Biochemist: The target is a DUF1798 family protein from Bacillaceae: MYEQLRRLTNELLKYNDEILQIAEKAVNSHEQPDFFQQVKPFADAVSQTVEKWRQEALAWIRTERPQHVHSQQIEATSENIEKIVVEAFYPAVKLRRLKQFHQSIDYTLTLVSERLEMRSNQ

The starting design is a 93-residue minibinder: MKKKAIENIKKIMKALAKFIEERGIELSEEAKKVIKDVLEALDKGDPKAIIKLIKVLKLFLSREGIASNGEVRRLIKKLEQYLKELEEEEKKK

Predicted structure:
Amino acid sequence: MYEQLRRLTNELLKYNDEILQIAEKAVNSHEQPDFFQQVKPFADAVSQTVEKWRQEALAWIRTERPQHVHSQQIEATSENIEKIVVEAFYPAVKLRRLKQFHQSIDYTLTLVSERLEMRSNQ
Amino acid sequence: MKKKAIENIKKIMKALAKFIEERGIELSEEAKKVIKDVLEALDKGDPKAIIKLIKVLKLFLSREGIASNGEVRRLIKKLEQYLKELEEEEKKK
Repeated sequence: MYEQLRRLTNELLKYNDEILQIAEKAVNSHEQPDFFQQVKPFADAVSQTVEKWRQEALAWIRTERPQHVHSQQIEATSENIEKIVVEAFYPAVKLRRLKQFHQSIDYTLTLVSERLEMRSNQ
Repeated sequence: MKKKAIENIKKIMKALAKFIEERGIELSEEAKKVIKDVLEALDKGDPKAIIKLIKVLKLFLSREGIASNGEVRRLIKKLEQYLKELEEEEKKK
């Protein structure tokens, strides 16, 4: 039960790490990305996963009422991923600010993953 | 409705480009490429690409200190208004 939410959460954890790696590379290399060939395909894939995850997580919260996980965190995490996924490719990105978003996103995704594991052990 | 927001964004992008050229404002090659990509997304009528690329453009204009120019600020504010309309129309789908 909730296996799809668990898979989507793990997928977003991987995307969040990829976004940080992309940003570190962009800042160091100063290479201009190809928006239509590189940025858009990645951003669209991440956005699709985020939207599915958001819907599944909100439904999970309504049904199971997991401890210390609230709908506002799900909405904020979804918005933060959408904000940084494109910006990460461009050398204009402020790496410190992006790292703060990465940390906030990672915290919420990890919290969701932990609550799902607690339910599966019960 | 989506078509009207895109047409208004086109008008503002053209006004911005004209202002930059007339005032001799120097843009980085990266910022010029983003403007070109914005115009291509507008020609394609791709609202998700338009939204994403305009947010990138704002990053470059801010980094290069151009966003503080009074006319540039005014055009960016109008652009943000129409971008918000486009975003809301995309959420309804």

How does it sit?

Structural biologist: Mainly through helices 2 and 3, which cover target Phe35, Phe36 and Tyr90. Binder Asp46 and Lys52 form salt bridges with target Lys40 and Asp44, respectively. All structures and binding effects here are computed, not measured. Each variant is built on and compared with the best design so far, the reference.

Biochemist: Binder Phe60 rests on target Tyr90 and Ala92, and binder Arg63 on that same alanine. Is binding impaired by F60T+R63D?

Structural biologist: Yes, the prediction is weaker binding. Asp63 keeps the alanine contact and pairs with target Lys94, but Thr60 only grazes target Ala92, and binder Lys52 loses its salt bridge. The new charge pair apparently cannot offset these losses.

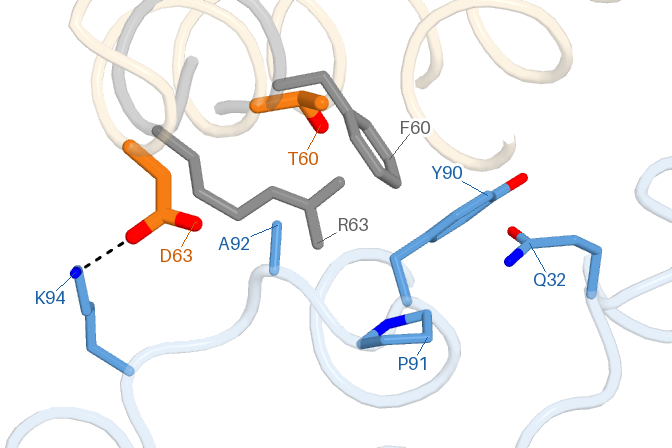
F60T+R63D near target Tyr90, Ala92 and Lys94, with old side chains gray, new ones orange and target residues blue. In every panel, a dashed line is a polar contact in that particular model; a bond that most other predictions lack is treated as absent in the text.

Biochemist: Binder Lys52 touches target Phe35, Ala43 and Val86 besides Asp44; binder Leu59 meets target Glu87. Judge K52W+L59M: does binding drop?

Structural biologist: No, predicted binding climbs, and this becomes the reference. Trp52 covers target Ala43, Ser47, Val85 and Val86 and hydrogen-bonds to Glu82. Met59 spans target Glu87, Ala92 and Val93, while binder Lys48 gains polar contacts with target Ser47 and Glu82. Broader nonpolar packing probably helps, though neither mutation can be credited alone.

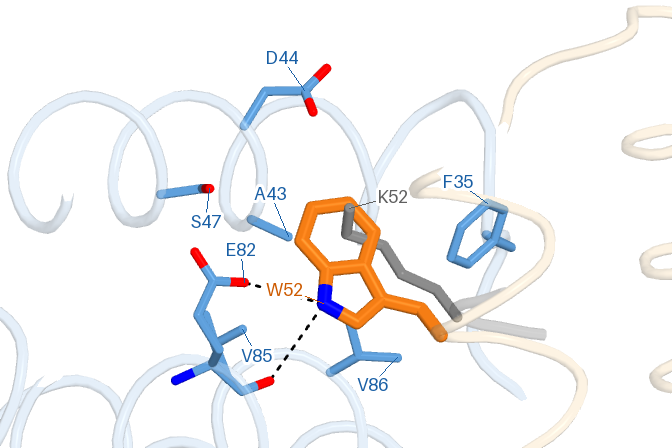
K52W among target Ala43, Ser47, Glu82, Val85 and Val86.

Biochemist: Binder Lys33 touches target Gln32, and binder Leu53 target Phe35. By your best estimate, does K33L+L53E strengthen, weaken or preserve binding?

Structural biologist: Weakens it greatly, by this prediction. No reliable binding arrangement emerges. Placing a carboxylate against a nonpolar ring is plausibly costly.

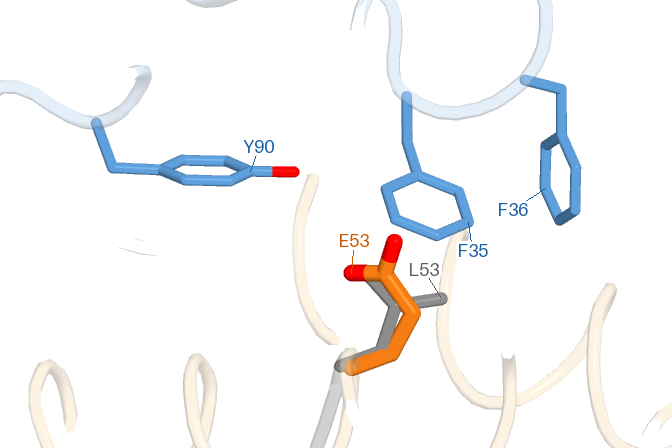
L53E overlaid on the reference pose, with target Phe35, Phe36 and Tyr90.

Biochemist: Binder Asp37 and Glu40 lie against target Phe36, and binder Phe60 against target Tyr90 and Ala92. Up, down or flat: binding after D37G+E40K+F60L?

Structural biologist: Down, as modelled. Lys40 keeps its contact, but Gly37 only brushes target Phe36, and Leu60 target Ala92. Binder Glu30 loses its backbone hydrogen bond to target Gln32. Thinner packing may outweigh contacts gained elsewhere, and glycine could loosen the helix.

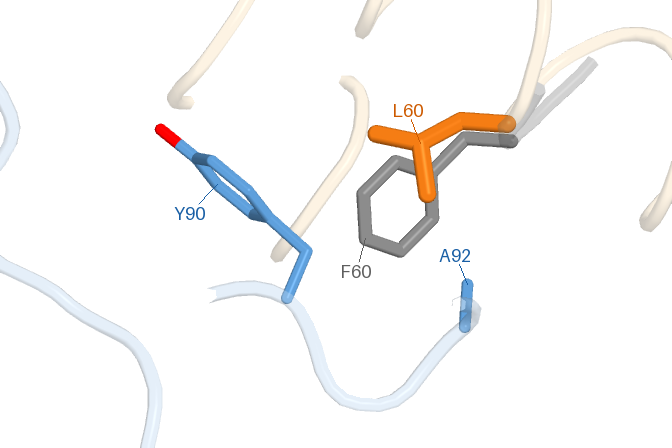
F60L beside target Tyr90 and Ala92.

Biochemist: Now the same Phe60 mutation accompanies one at binder Leu53, which sits on target Phe35. Is binding impaired by L53I+F60L?

Structural biologist: No, it's predicted to be preserved, and the reference stays. Ile53 still meets target Phe35, suggesting a similar aliphatic side chain can serve. Leu60 again makes little contact, so the previous decline may owe more to D37G or E40K.

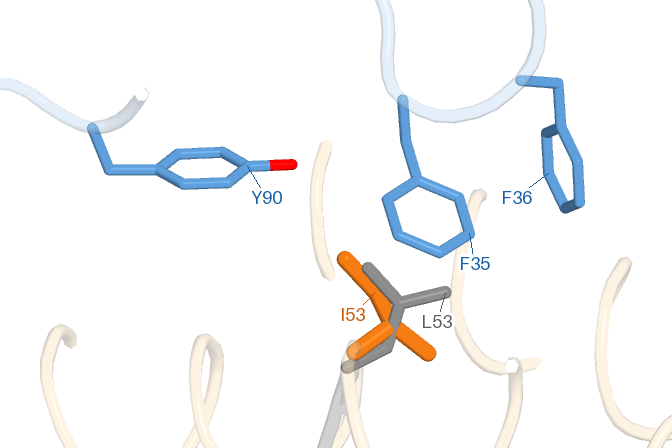
L53I near target Phe35, Phe36 and Tyr90.

Biochemist: Binder Glu30, Leu53 and Val56 contact target Gln32, Phe35 and Tyr90, respectively. Judge E30R+L53V+V56R: does binding drop?

Structural biologist: Yes, predicted binding drops sharply, and the binder cannot be placed with confidence. A long, charged arginine may fit poorly where valine met the ring, but the other mutations could contribute.

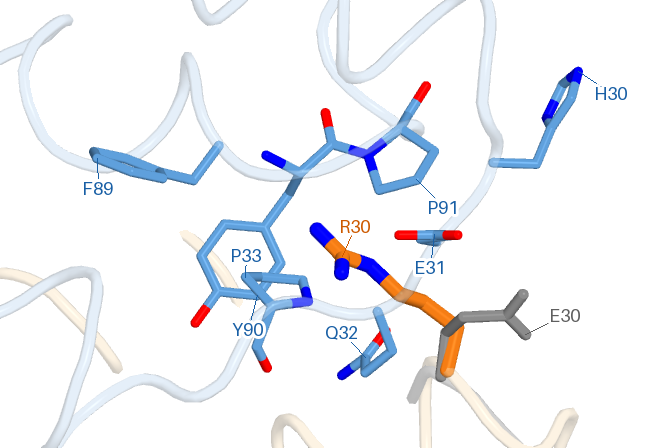
E30R overlaid on the reference pose, with target Gln32, Tyr90 and Pro91.

Biochemist: Binder Asp37 touches target Phe36, binder Asp46 pairs with target Lys40, and binder Trp52 covers the patch around target Val85. What's your estimate for D37Y+D46Q+W52Y: stronger, weaker or preserved?

Structural biologist: Much weaker, as computed, with no dependable structure to inspect. Removing a salt bridge, shrinking the tryptophan and crowding target Phe36 are all possible causes.

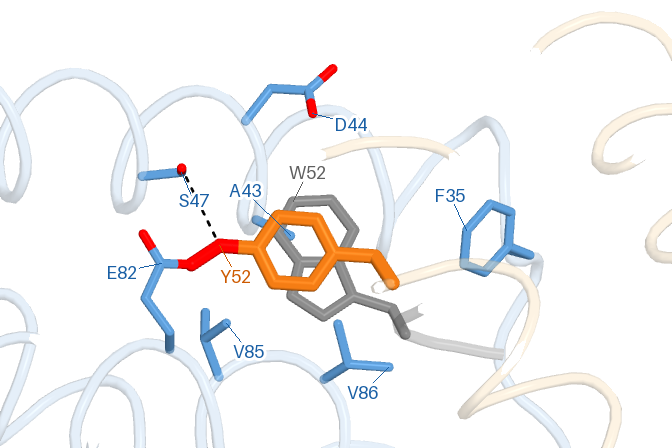
W52Y among target Ala43, Glu82, Val85 and Val86.

Biochemist: Binder Glu40 and Lys44 touch target Phe36; binder Phe60 meets target Tyr90 and Ala92. Up, down or flat after E40I+K44I+F60W?

Structural biologist: Flat, in the prediction. Ile40 holds onto target Phe36, Ile44 hardly reaches it, and Trp60 shifts to target Pro91 and Ala92. The added hydrophobic surface seems to rearrange contacts without net benefit.

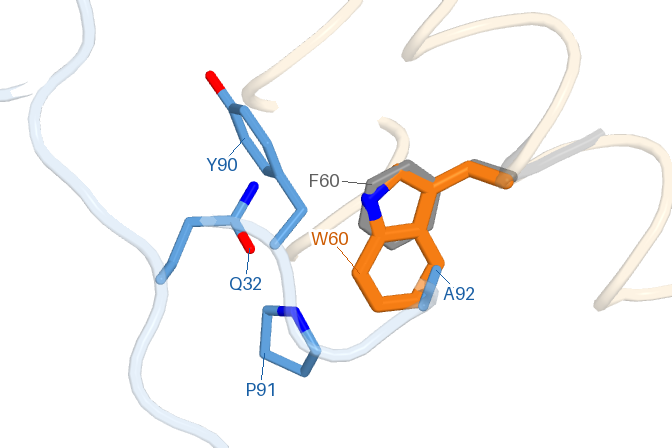
F60W beside target Tyr90, Pro91 and Ala92.

Biochemist: Binder Asp46 pairs with target Lys40, while binder Lys91, on helix 4, skims target Glu79. Is binding impaired by D46E+K91E?

Structural biologist: No, modelled binding is preserved. Glu46 keeps the salt bridge, suggesting either acid will do. Glu91 has no lasting target contact.

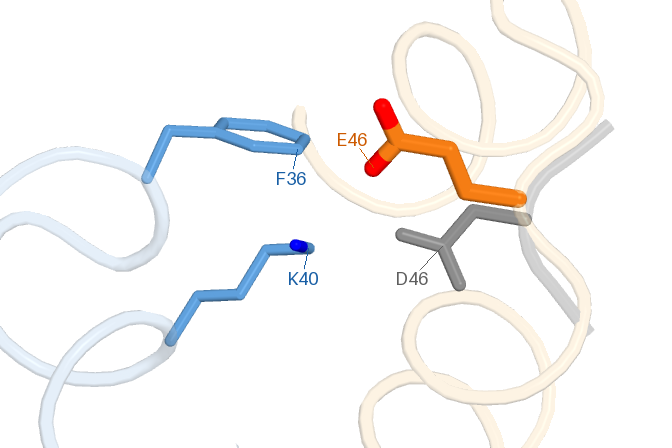
D46E near target Phe36 and Lys40.

Biochemist: Binder Glu30 has its backbone hydrogen bond to target Gln32, and binder Ala49 sits on target Phe35. Judge E30H+A49I: does binding drop?

Structural biologist: Yes, it's predicted to drop. His30 adds a hydrogen bond to target Gln32 and touches Pro91, while Ile49 spreads onto target Phe36 and Lys40. However, binder Asp46 loses its salt bridge to that lysine. Perhaps the bulkier isoleucine disrupts a pairing worth more than the added contacts.

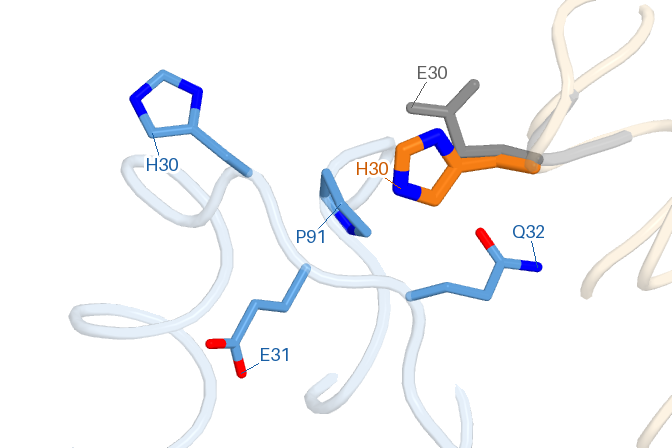
E30H beside target Gln32 and Pro91.

Biochemist: Binder Glu30 and Glu40 contact target Gln32 and Phe36, respectively; binder Lys91 just reaches target Glu79. Would you estimate that E30L+E40Q+K91Y strengthens, weakens or preserves binding?

Structural biologist: Preserves it, by this prediction. Leu30 loses the hydrogen bond but lies against target Gln32 and Pro91. Gln40 keeps its contact, Tyr91 grazes target Glu82, and binder Lys48 loses its salt bridge there. Gains and losses may cancel.

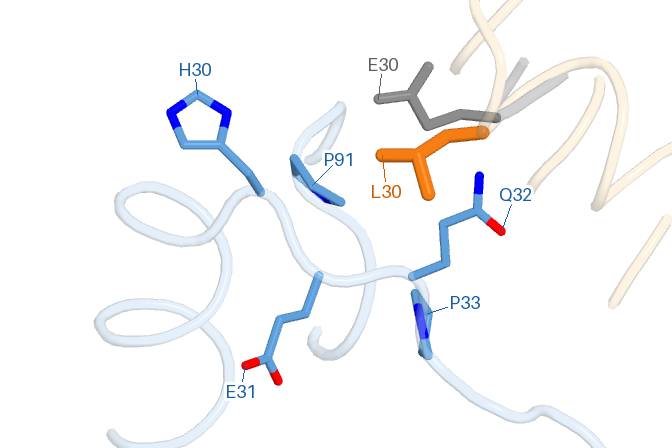
E30L near target Gln32, Pro33 and Pro91.

Biochemist: Binder Glu29 has no stable partner, Glu30 meets target Gln32, and binder Phe60 meets target Tyr90 and Ala92. Up, down or flat after E29P+E30V+F60Q?

Structural biologist: Up, as computed, making this the reference. Pro29 and Val30 nestle against target Gln32, the valine also reaching target Pro91. Gln60 hydrogen-bonds to the backbone of target Ala92. Binder Arg63 gains a hydrogen bond to target Asn28, and binder Val34 regains contact with target Tyr90. These target loops may suit compact nonpolar neighbors and a polar partner for exposed backbone, though the mutations' contributions can't be separated.

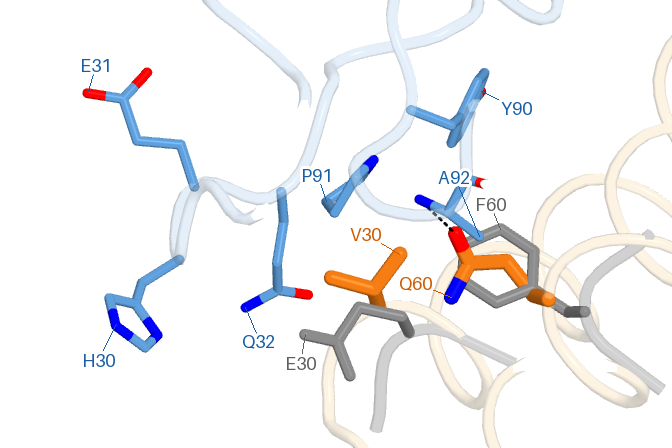
E30V+F60Q with target Gln32, Tyr90, Pro91 and Ala92.

Biochemist: Binder Val30 now touches target Gln32 and Pro91, with binder Leu53 still on target Phe35. Is binding impaired by V30K+L53Y?

Structural biologist: Yes, severely, in the prediction. The binder's placement becomes uncertain. Tyrosine may be too bulky there, or lysine may suit the loop contact poorly.

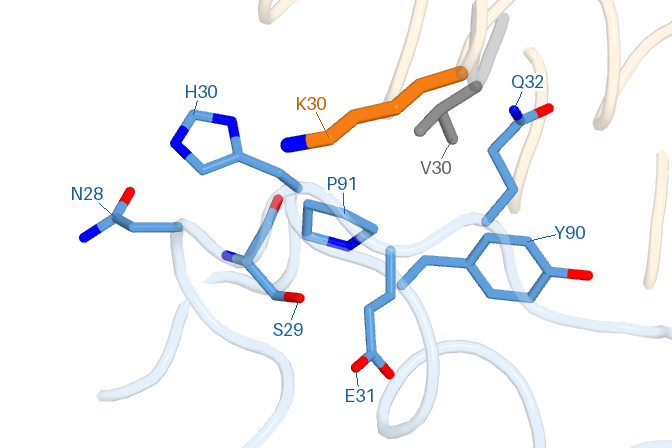
V30K overlaid on the reference pose, with target Gln32, Tyr90 and Pro91.

Biochemist: Binder Trp52 covers the target's Val85 patch, binder Leu53 meets target Phe35, and binder Gln60 bonds to target Ala92. Judge W52V+L53F+Q60F: does binding drop?

Structural biologist: Yes, expected binding falls steeply, leaving no trustworthy complex. Valine cannot match tryptophan's reach, and phenylalanine lacks glutamine's hydrogen-bonding group. Either could matter, as could crowding at binder position 53.

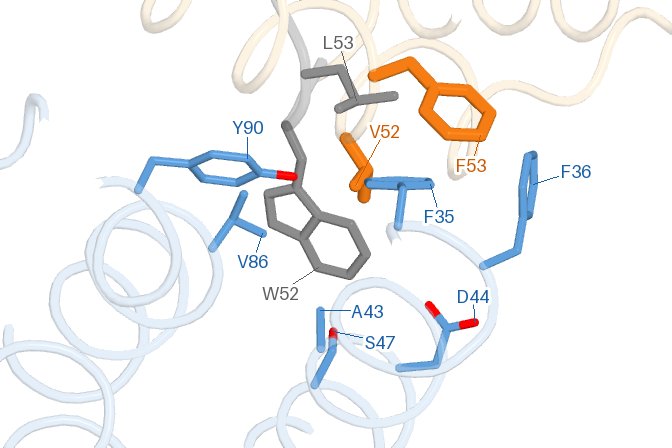
W52V+L53F among target Phe35, Ala43, Val86 and Tyr90.

Biochemist: Binder Ala49 touches target Phe35, and binder Gln81 has no persistent contact. Your best estimate for A49S+Q81K: stronger, weaker or preserved?

Structural biologist: Preserved, as modelled. Ser49 still meets the ring, probably because it is nearly as small as alanine. Lys81 stays off the interface.

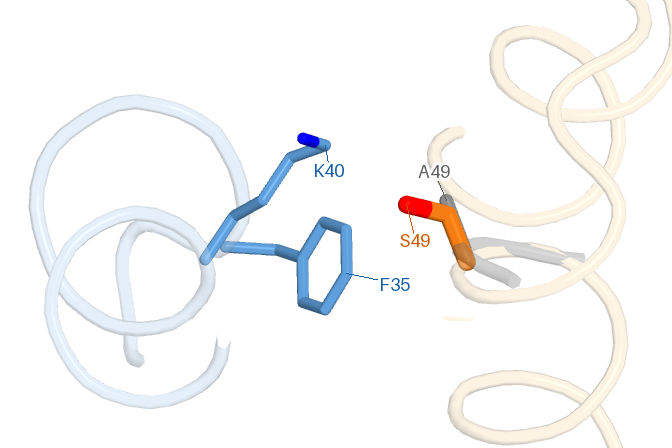
A49S beside target Phe35 and Lys40.

Biochemist: Binder Asp37 and Glu40 rest on target Phe36, and binder Leu53 on target Phe35. Up, down or flat after D37V+E40Y+L53I?

Structural biologist: Far down, in the prediction, with no reliable contacts to explain why. L53I is tolerated alongside F60L on the earlier reference, which casts suspicion on D37V, E40Y or the combination.

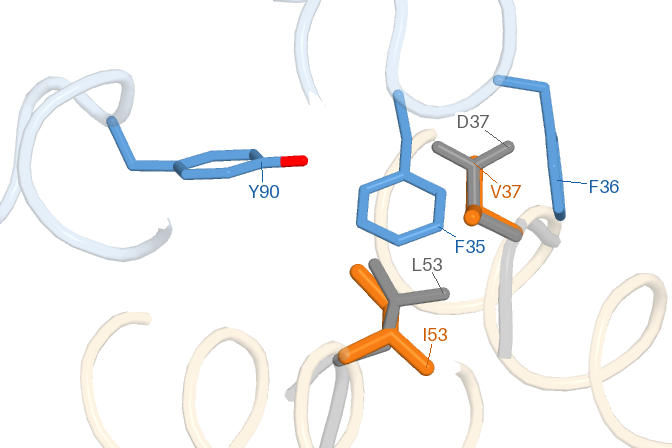
D37V+L53I overlaid on the reference pose, with target Phe35, Phe36 and Tyr90.

Biochemist: Binder Pro29, Leu53 and Val56 meet target Gln32, Phe35 and Tyr90, respectively. Is binding impaired by P29T+L53W+V56Y?

Structural biologist: Yes, predicted binding is greatly impaired. The binder sits differently, and none of the new residues holds a target contact. The large rings probably cannot fit where leucine and valine do.

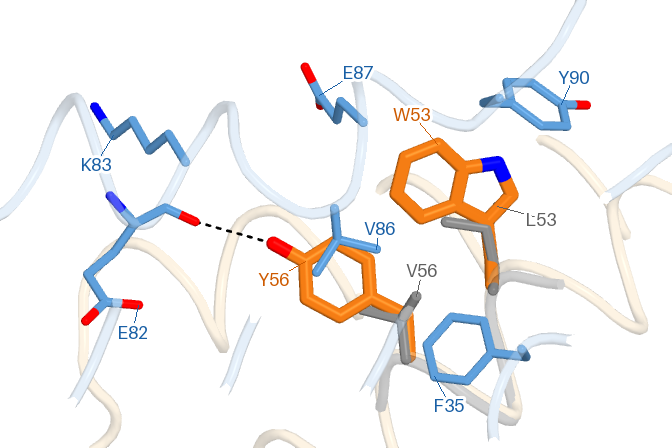
V56Y+L53W with the old binder overlaid on the new pose, near target Phe35, Val86 and Tyr90.

Biochemist: Which design comes out best overall?

Structural biologist: The one carrying K52W+L59M and E29P+E30V+F60Q. It is predicted to bind far better than the start, with a confidently modelled interface.

Its sequence is: MKKKAIENIKKIMKALAKFIEERGIELSPVAKKVIKDVLEALDKGDPKAIIWLIKVLKMQLSREGIASNGEVRRLIKKLEQYLKELEEEEKKK

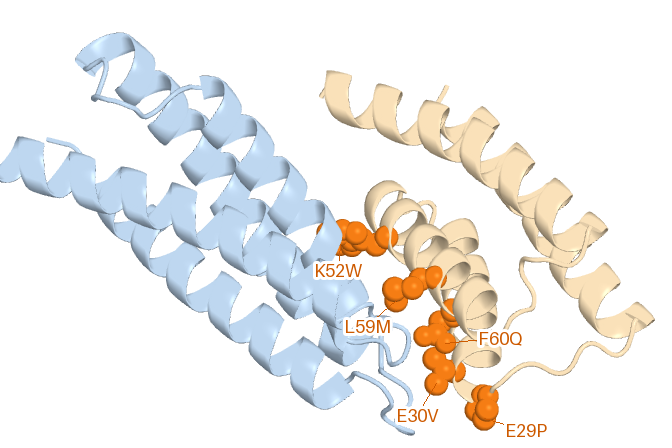
The final complex, with the target pale blue, the binder pale orange and side chains that differ from the start as orange spheres.

Biochemist: So what does this target want from a binder?

Structural biologist: The predictions favor a closely fitted nonpolar face on helix 3: Trp52 over target Ala43, Val85 and Val86, leucine or isoleucine at 53 against target Phe35, Val56 against target Tyr90, and Met59 reaching target Ala92 and Val93. Binder position 49 seems best kept small.

Around that face, they favor Pro29 and Val30 beside target Gln32, together with Gln60 bonding to the target backbone. They also favor keeping an acid at 46 for target Lys40, and binder Asp37 beside target Phe36.

Because the mutations come in groups, these preferences are inferences. The predictions argue most against combinations that put charges or aromatic rings at binder positions 53 and 56, or that replace Trp52 or Asp37.